A proline in an exposed loop, neighbored by a glycine and several isoleucines, marks the binding site on this HIT family protein from Erysipelotrichaceae. The binder is an 86-residue minibinder. Every structure and every change in binding described here comes from computer prediction, with nothing measured at the bench.

Target sequence: MDCIFCEIANGNIPGKTIYENDEVRVILDINPVSYGHALVLPKTHCDSLLECSEKTRNAVFEAAQKVGRHMEDVLGCDGINVLTNIREGAGQTVNHFHVHLIPRYTKKQKPDQLILEFGENDPMDLDQIASELIIKD

Starting binder: RKRYRLILPLPIPGSGSGGEYEEEELEFDDDNLNDLRYFLRHMYQFYGKEFKSKEEYAEYVRKAMKEYLPDMDEEVIEELVEELLQ

Predicted structure:
């Protein structure tokens, strides 16, 4: 194991584990932005969502679904943000694929400091963009 | 690039004033310190209650890095400690 998230996911470094199976470990985030903020960590290393195997991707999102349902039942959150950052430009600092589960509390019943702001751009040429990005198998 | 190994002896949570310690360690590369940054913050979340303050923990970390990473540039060590205090 050669990264901090590999060490935590495989139990070599302690974490506040809330769920575990053979493929993933789910821990509480060390700098939570909301009450219950968690990280889904695959035990098999890949750098990001773009590099992970189908098996790893499926295991991570199955765990995210299971834990997310549990969060709604136990924490009474009003929603959950599910996000994964790919590369430094999007805020990924540890190069090990992981998924954030961030419970939301719109009535302030529990701490929630996540702020999502979307700016505005001048109109873009969507025909041009689509022509560049169309995937043809 | 150079690979380092930091050993951080940390007081076992709830062991009392008897000073029982366990070793936490990380191997990392000198050209990407993000694993080390995460490790140091993560250890504070687990062991931080055993320190009087974050400043005491940061000083403990500085001493450990100087002991276990003698070839690391001192300015890098100080930057990492300052980041930890933020």
């Amino acid at each position: 194991m050669d990264c901090i998230f590999c060490e935590i996911a495989n139990g070599n470094i302690p974490g506040k584990t809330i769920y575990e199976n053979d493929e993933v470990r789910v821990i509480l985030d060390i700098n939570p932005v909301s009450y219950g903020h968690a990280l889904v960590l695959p035990k098999t290393h890949c750098d990001s969502l773009l590099e992970c195997s189908e098996k790893t991707r499926n295991a991570v999102f199955e765990a995210a679904q299971k834990v997310g349902r549990h969060m709604e039942d136990v924490l009474g959150c009003d929603g959950i943000n599910v996000l994964t950052n790919i590369r430094e430009g999007a805020g990924q600092t540890v190069n090990h694929f992981h998924v954030h589960l961030i419970p939301r509390y719109t009535k302030k019943q529990k701490p929630d400091q996540l702020i999502l702001e979307f700016g505005e751009n001048d109109p873009m040429d969507l025909d041009q963009i689509a022509s560049e990005l169309i995937i043809k198998d | 690039r150079k690979r380092y190994r930091l050993i951080l002896p940390l007081p076992i949570p709830g062991s009392g004033s008897g000073g029982e310690y366990e070793e936490e360690e990380l191997e990392f590369d000198d050209d990407n310190l993000n694993d080390l940054r995460y490790f140091l913050r993560h250890m504070y979340q687990f062991y931080g209650k055993e320190f009087k303050s974050k400043e005491e923990y940061a000083e403990y970390v500085r001493k450990a890095m100087k002991e276990y990473l003698p070839d690391m540039d001192e300015e890098v060590i100080e930057e990492l400690v300052e980041e930890l205090l933020q």

The proline is the target's Pro14, in a loop with Ile13, Gly15 and Lys16. Nearby, the target presents Ile4, Phe5 and Ile8 on a helix, and Ile30, Thr93 and Val94 on other loops. The starting binder meets this largely nonpolar surface with its first helix and the edge of its second strand. Each mutant is built on the best design so far, and all substitutions are in the binder.

## Mutant 1: Y38W+Q45M

Both positions lie on the binder's first helix. Tyr38 rests against the target's Ile4, Phe5, Ile30 and Val94, while Gln45 touches Ile30. Once Y38W+Q45M is made, the binder is predicted to grip the target more loosely than the starting design does.

No reliable bound arrangement emerges, so the new contacts are unknown. Tryptophan may be too broad for the space tyrosine fills, but its effect cannot be separated from that of Met45. Neither substitution is kept.

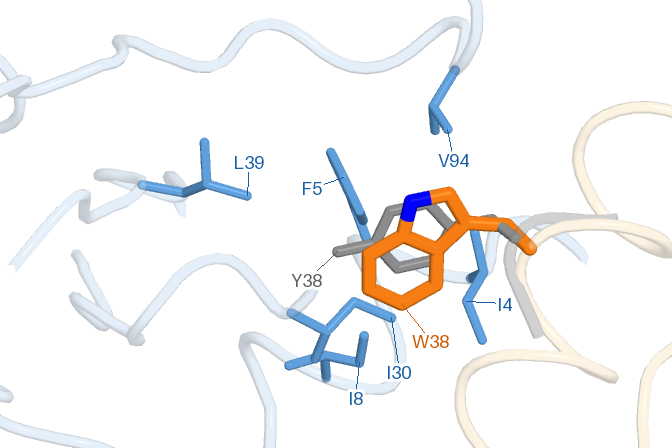
Y38W among the target's Ile4, Phe5, Ile30 and Val94, with the old side chain gray, the new one orange and target residues blue. Each close-up shows one of several predicted models, with close polar atoms joined by dashes; the text goes by what most predictions agree on, which may be fewer bonds.

## Mutant 2: F39D+F46R

On the same helix, Phe39 contacts the target's Ile4 and Ile13, and Phe46 lies along its Pro14, Gly15 and Lys16. Following these substitutions, the binder is expected to bind much less tightly.

The complex can no longer be modelled with confidence. Aspartate probably pays a high price for shedding water beside isoleucines, and arginine would bring positive charge toward the target's Lys16. Both phenylalanines stay.

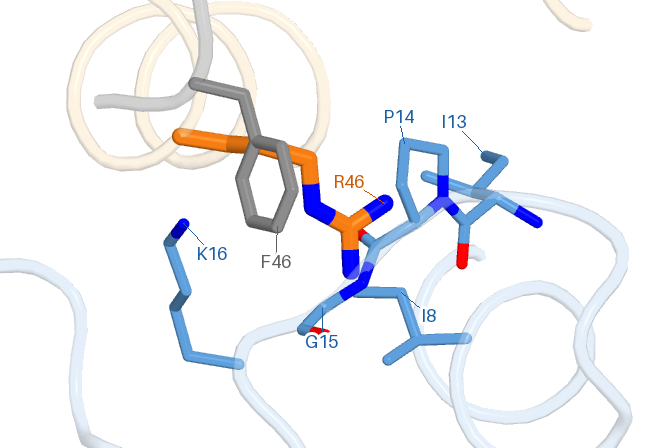
F46R, overlaid on the earlier design's pose, near the target's Pro14, Gly15 and Lys16.

## Mutant 3: R41T

Arg41, on the first helix, only grazes the target's Ile30 and Asn31. The computed effect of R41T on binding is neutral.

Thr41 settles against Ile30, a reasonable partner for its methyl group, but this brings no evident gain. Arg41 is retained.

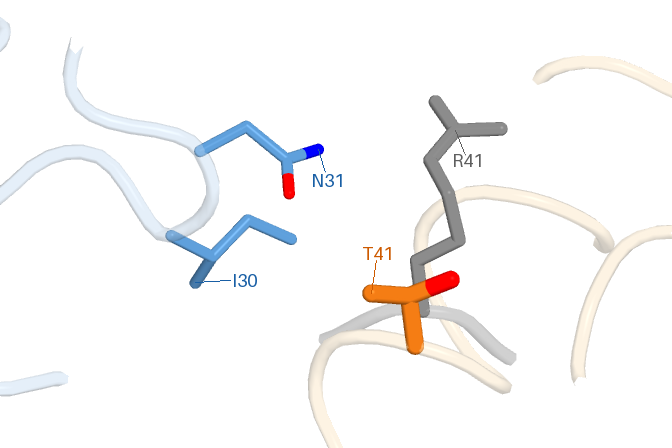
R41T beside the target's Ile30 and Asn31.

## Mutant 4: P9K+E24N

Pro9, in the binder's first strand, has no lasting contact with the target. Glu24, in the second, brushes the target's Asn12, Ile13 and Pro14. In the P9K+E24N mutant, predicted recognition of the target improves over the best design so far.

Lys9 stays clear of the target and Asn24 only skims Ile13 and Pro14, so the contacts do not explain the gain. Removing proline may regularize the strand, or losing a charge may suit the nonpolar rim. Both substitutions are carried forward.

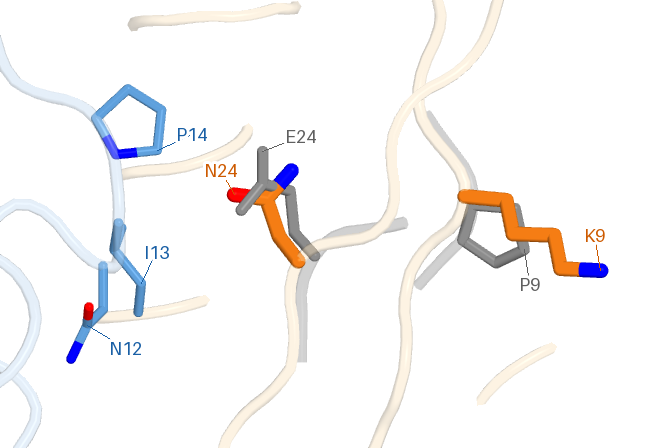
E24N and P9K, shown with the target's Asn12, Ile13 and Pro14.

## Mutant 5: R1S+Y68Q

Arg1 is at the binder's N-terminus and Tyr68 is on its second helix, and neither makes steady contact with the target. Against the target, R1S+Y68Q is predicted to perform better than the best design so far.

Ser1 and Gln68 are likewise outside the interface, which offers no explanation. Any benefit is presumably indirect. Both are adopted.

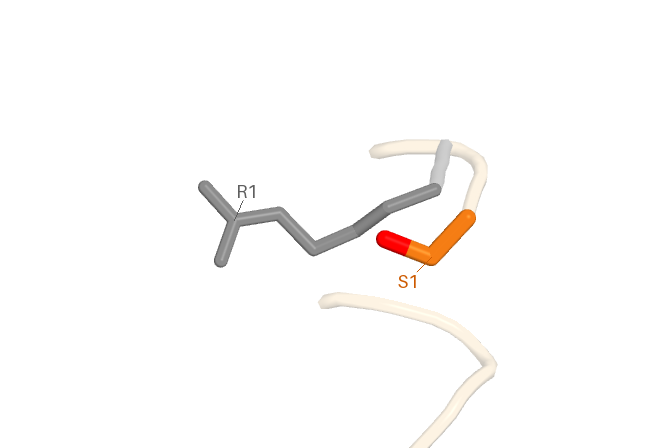
R1S, with no target residue close enough to be drawn.

## Mutant 6: D29M+H42W

Asp29, on the second strand, lightly touches the target's Met1. His42, on the first helix, sits against the target's Ile8 and Ile30 and hydrogen bonds to the Pro14 backbone. With D29M+H42W, the modelled grip on the target is looser.

Trp42 preserves that bond and those contacts, and also reaches the target's Gly15 and Ile27. Met29 grazes the target's Asp2, and the binder's Asp35 gains a hydrogen bond to the Ile4 backbone. The added contacts bring no advantage, perhaps because the indole crowds the site, although Met29 could also be responsible. The pair is dropped.

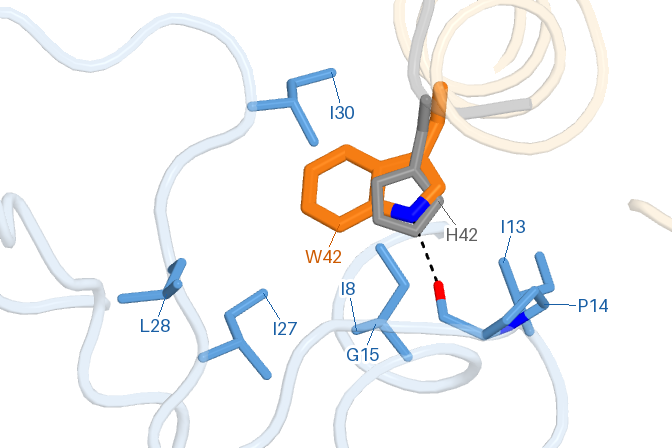
H42W among the target's Ile8, Pro14, Gly15, Ile27 and Ile30.

## Mutant 7: H42F

Here His42 changes alone, from the residue that touches the target's Ile8 and Ile30 and bonds to its Pro14 backbone. Following H42F, predicted binding is far weaker.

No dependable pose is found. Histidine and tryptophan both have a ring NH to donate, whereas phenylalanine has none and would probably cover the Pro14 carbonyl without satisfying it. His42 remains.

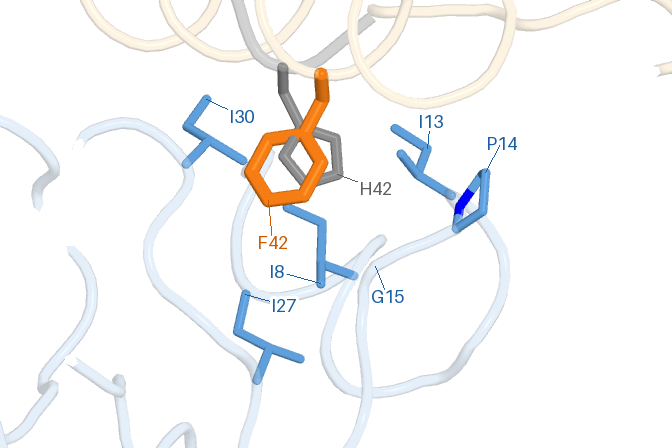
H42F near the target's Ile8, Pro14 and Ile30.

## Mutant 8: H42N

The same histidine, with its Pro14 hydrogen bond and its contacts to the target's Ile8 and Ile30, now becomes asparagine. The predicted effect on binding is favorable.

Asn42 gives up the isoleucine contacts but maintains the hydrogen bond, and the binder's Met43 now meets Pro14. Together, the variants at this position suggest that a donor matters more than bulk, and that a compact one may let the helix sit more comfortably against the loop. H42N is carried forward.

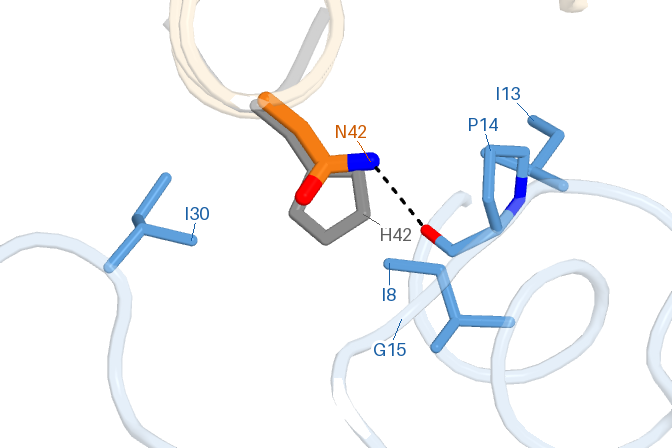
H42N with the target's Pro14 and the surrounding Ile8, Ile13, Gly15 and Ile30.

## Mutant 9: L26F+D35Y

Leu26 on the second strand and Asp35 on the first helix both lean on the target's Ile4. In the L26F+D35Y mutant, computed recognition is much poorer than in the best design so far.

Phe26 touches the target's Ile4 and Ile13, and Tyr35 spreads over its Met1, Asp2, Cys3, Ile4 and Val94. Despite the wider footprint, two new rings around Ile4 may disturb the fit of the rest of the binder. Both are discarded.

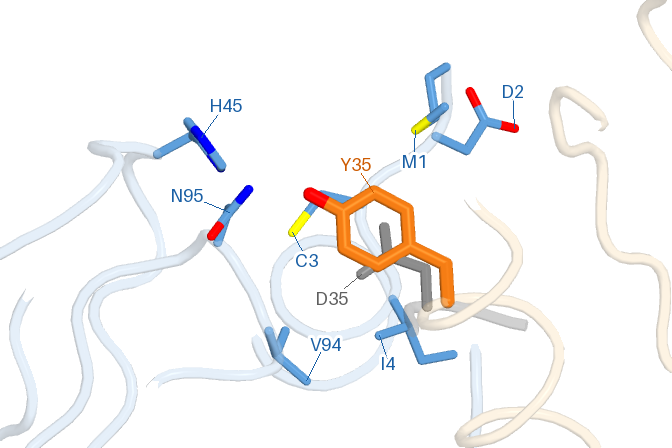
D35Y beside the target's Met1, Asp2, Cys3, Ile4 and Val94.

## Mutant 10: N32Y+F39K

Asn32, in the loop before the first helix, has glancing contact with the target's Thr93 and Asn95. Phe39 nestles against its Ile4 and Ile13. This mutant is predicted to perform far worse than the best design so far.

Its placement on the target is uncertain. As in mutant 2, a charge replaces Phe39, and the outcome fits a need for nonpolar character here, though neither mutant changes that position alone. Asn32 and Phe39 stay.

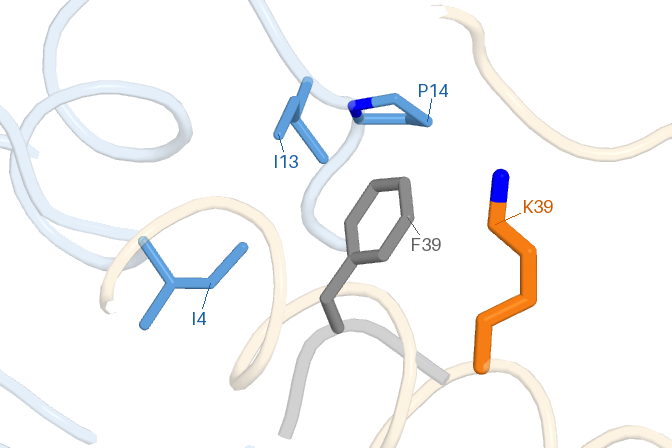
F39K, superimposed on the earlier design's pose, near the target's Ile4, Ile13 and Pro14.

## Mutant 11: G16E

The binder's Gly16 lies in the glycine-rich loop between its strands, without persistent target contact. Once G16E is made, the binder is expected to grip about as tightly as before.

Glu16 also finds no partner on the target and is probably left in solvent. It is not kept.

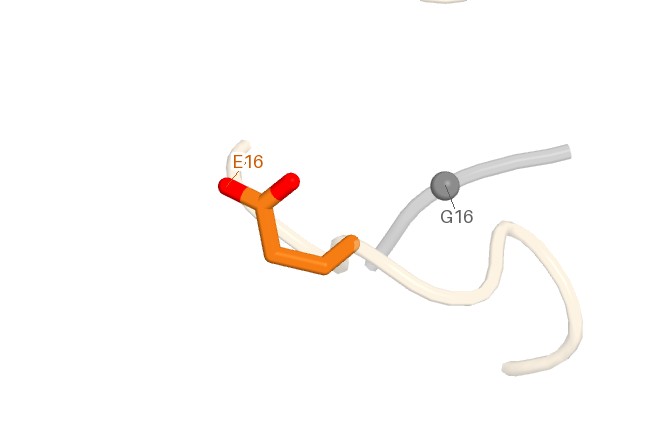
G16E, with the old binder laid onto the new pose and no target residue near enough to show.

## Mutant 12: E25S+Q45F

Glu25, on the second strand, skims the target's Ile13, and Gln45 on the first helix touches Ile30. Following E25S+Q45F, the binder is predicted to bind more tightly.

Ser25 still only skims Ile13, Phe45 lies against Ile30, and the binder's Met43 loses its Pro14 contact. A phenyl ring plausibly covers isoleucine better than a polar amide does, but removing the charge at position 25 may contribute too. Both are carried forward.

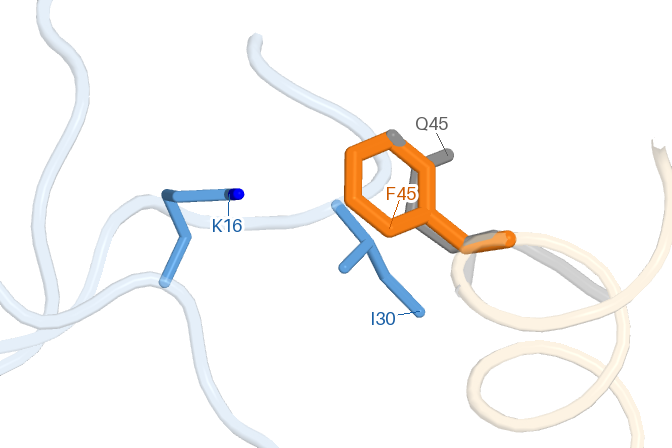
Q45F beside the target's Lys16 and Ile30.

## Mutant 13: E27Y+M65L

Glu27, on the second strand, sits near the like charge of the target's Asp2. Met65, on the second helix, is outside the interface. The modelled effect of E27Y+M65L is neutral.

Tyr27 removes the charge pairing but merely brushes Asp2, and Leu65 makes no steady target contact. Water may already screen the repulsion. Neither is adopted.

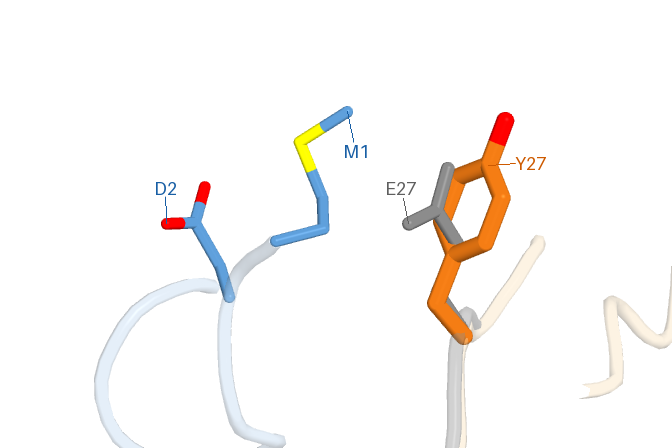
E27Y near the target's Met1 and Asp2.

## Mutant 14: G19D+D29E

Neither Gly19, in the loop between the strands, nor Asp29, on the second strand, holds a contact with the target in the current design. In G19D+D29E, predicted recognition is much poorer.

No trustworthy pose results, and the earlier contacts do not explain why. The loop might need glycine's backbone freedom, or added negative charge might be unwelcome. Both are set aside.

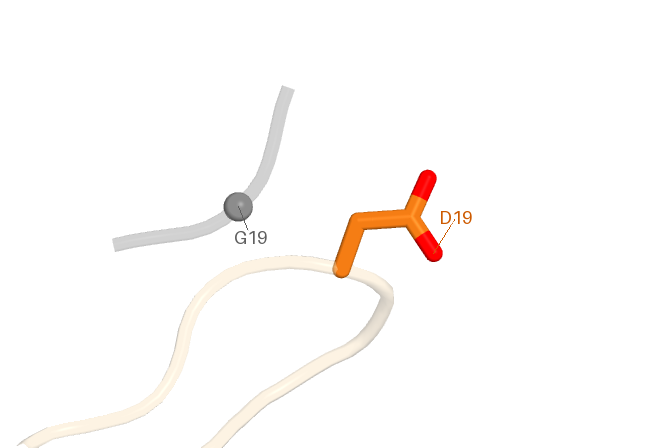
G19D, with no target residue within drawing range.

## Mutant 15: L26I+F46Q

Leu26 touches the target's Ile4, and Phe46 covers its Pro14, Gly15 and Lys16. Against the target, L26I+F46Q is computed to perform worse than the best design so far.

Ile26 still meets Ile4, while Gln46 reaches Pro14 and Gly15 but not Lys16. Elsewhere, the binder's Met43 regains Pro14 and its Asp35 loses contact with the target's Cys3. Glutamine probably covers the loop less well than a flat ring, though the altered branching at position 26 may matter too. Neither is kept.

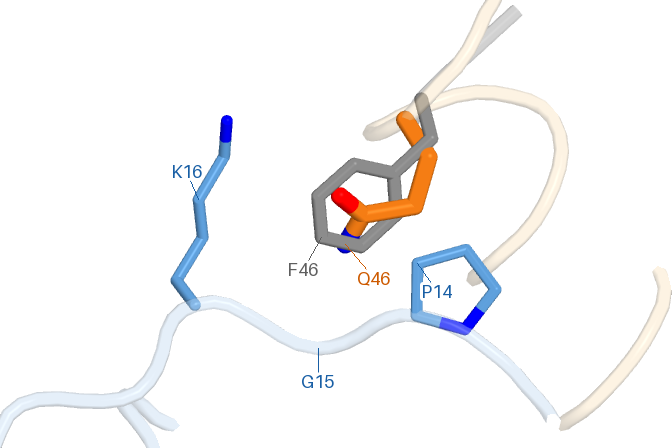
F46Q alongside the target's Pro14, Gly15 and Lys16.

## Mutant 16: I7V+E27Y

The binder's Ile7, on the first strand, has no stable target contact, and Glu27 lies close to the target's Asp2. With I7V+E27Y, the predicted grip is about the same.

Neither Val7 nor Tyr27 engages the target steadily, and relieving the like charges again brings no visible benefit. The design stays unchanged.

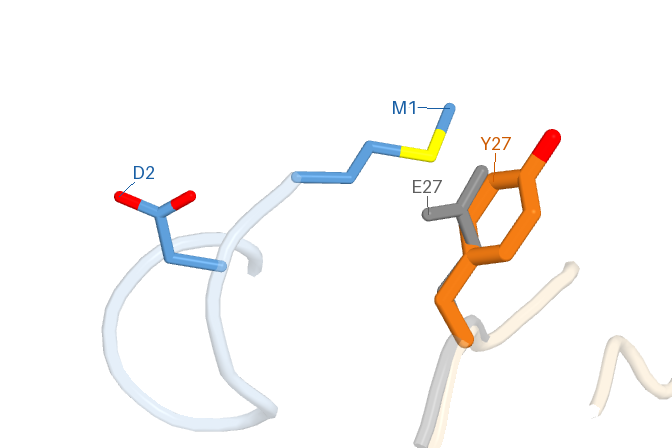
E27Y with the target's Met1 and Asp2.

## Mutant 17: G18E+E27Y

Gly18 sits in the loop between the strands, out of contact with the target, while Glu27 neighbors the target's Asp2. Following G18E+E27Y, the binder is expected to bind as tightly as the best design so far.

Glu18 gains no contact and Tyr27 only grazes Asp2. The similar outcome with different accompanying substitutions suggests that this exchange at position 27 matters little. The pair is not carried forward.

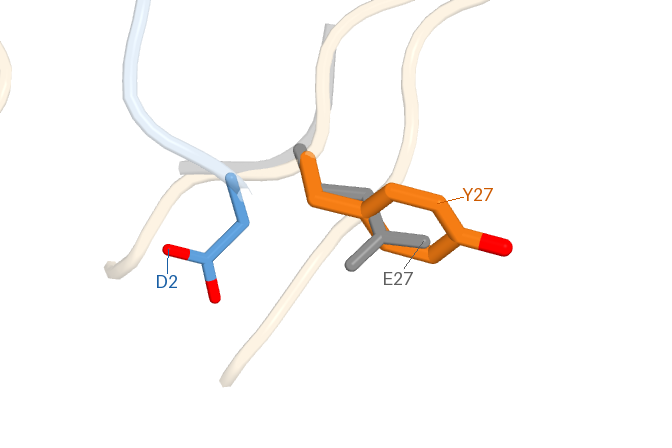
E27Y next to the target's Asp2.

## Mutant 18: D35F+F46T

Asp35 now touches the target's Cys3 and Ile4 and hydrogen bonds to the Ile4 backbone. Phe46 lies over Pro14, Gly15 and Lys16. The predicted effect of D35F+F46T is strongly detrimental.

The binder cannot be placed with confidence. A phenylalanine side chain cannot accept a backbone NH as aspartate can, and threonine is probably too short to cover the loop. Either loss could account for the result, and both substitutions are dropped.

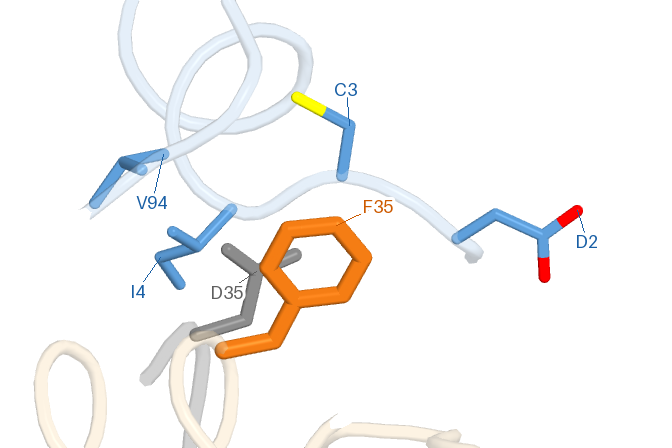
D35F near the target's Asp2, Cys3, Ile4 and Val94.

## The resulting design

The best design overall is mutant 12, which carries R1S+P9K+E24N+E25S+H42N+Q45F+Y68Q. Its predicted binding is far better than that of the starting design, and its interface is modelled with confidence.

Final binder: SKRYRLILKLPIPGSGSGGEYEENSLEFDDDNLNDLRYFLRNMYFFYGKEFKSKEEYAEYVRKAMKEQLPDMDEEVIEELVEELLQ

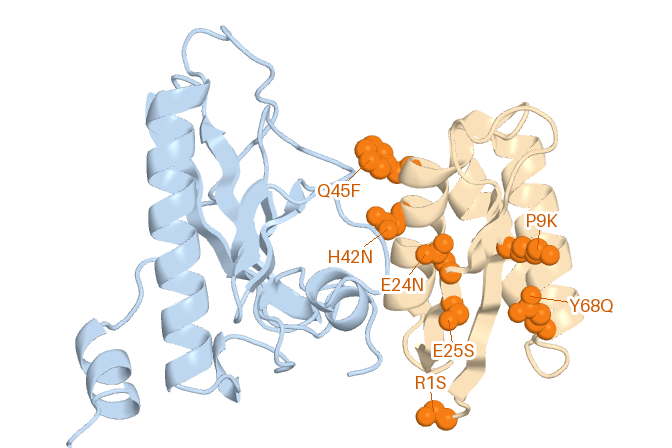
The whole final complex, with the target pale blue, the binder pale orange and side chains that differ from the start as orange spheres.

## What this target wants

The predictions favor a binder helix that lays aromatic rings over the target's nonpolar surface. Tyr38 covers the target's Ile4, Phe5, Ile8 and Ile30, Phe39 meets Ile4 and Ile13, and Phe45 rests on Ile30. Phe46 follows the loop from Pro14 to Lys16, with Tyr47 also touching Pro14. From the neighboring strand, Leu26 adds an aliphatic contact to Ile4.

Among these rings, the favored design has small polar side chains that bond to the target's backbone: Asn34 to Thr93, Asp35 to Ile4 and Asn42 to Pro14. The clearest evidence is at position 42, where substitutions made alone favor a compact donor and strongly disfavor a ring that cannot donate. At the edge, the binder's Arg3 forms a salt bridge with the target's Asp2, though no mutant tests it.

The predictions argue against charge at position 39, charged or polar replacements for Phe46, and aromatic rings at position 35, with the caution that all of these come from paired substitutions. They show no reward for replacing Glu27 with tyrosine, and a larger footprint does not by itself improve predicted binding. Positions outside the interface can shift the prediction in either direction, for reasons the contacts do not reveal.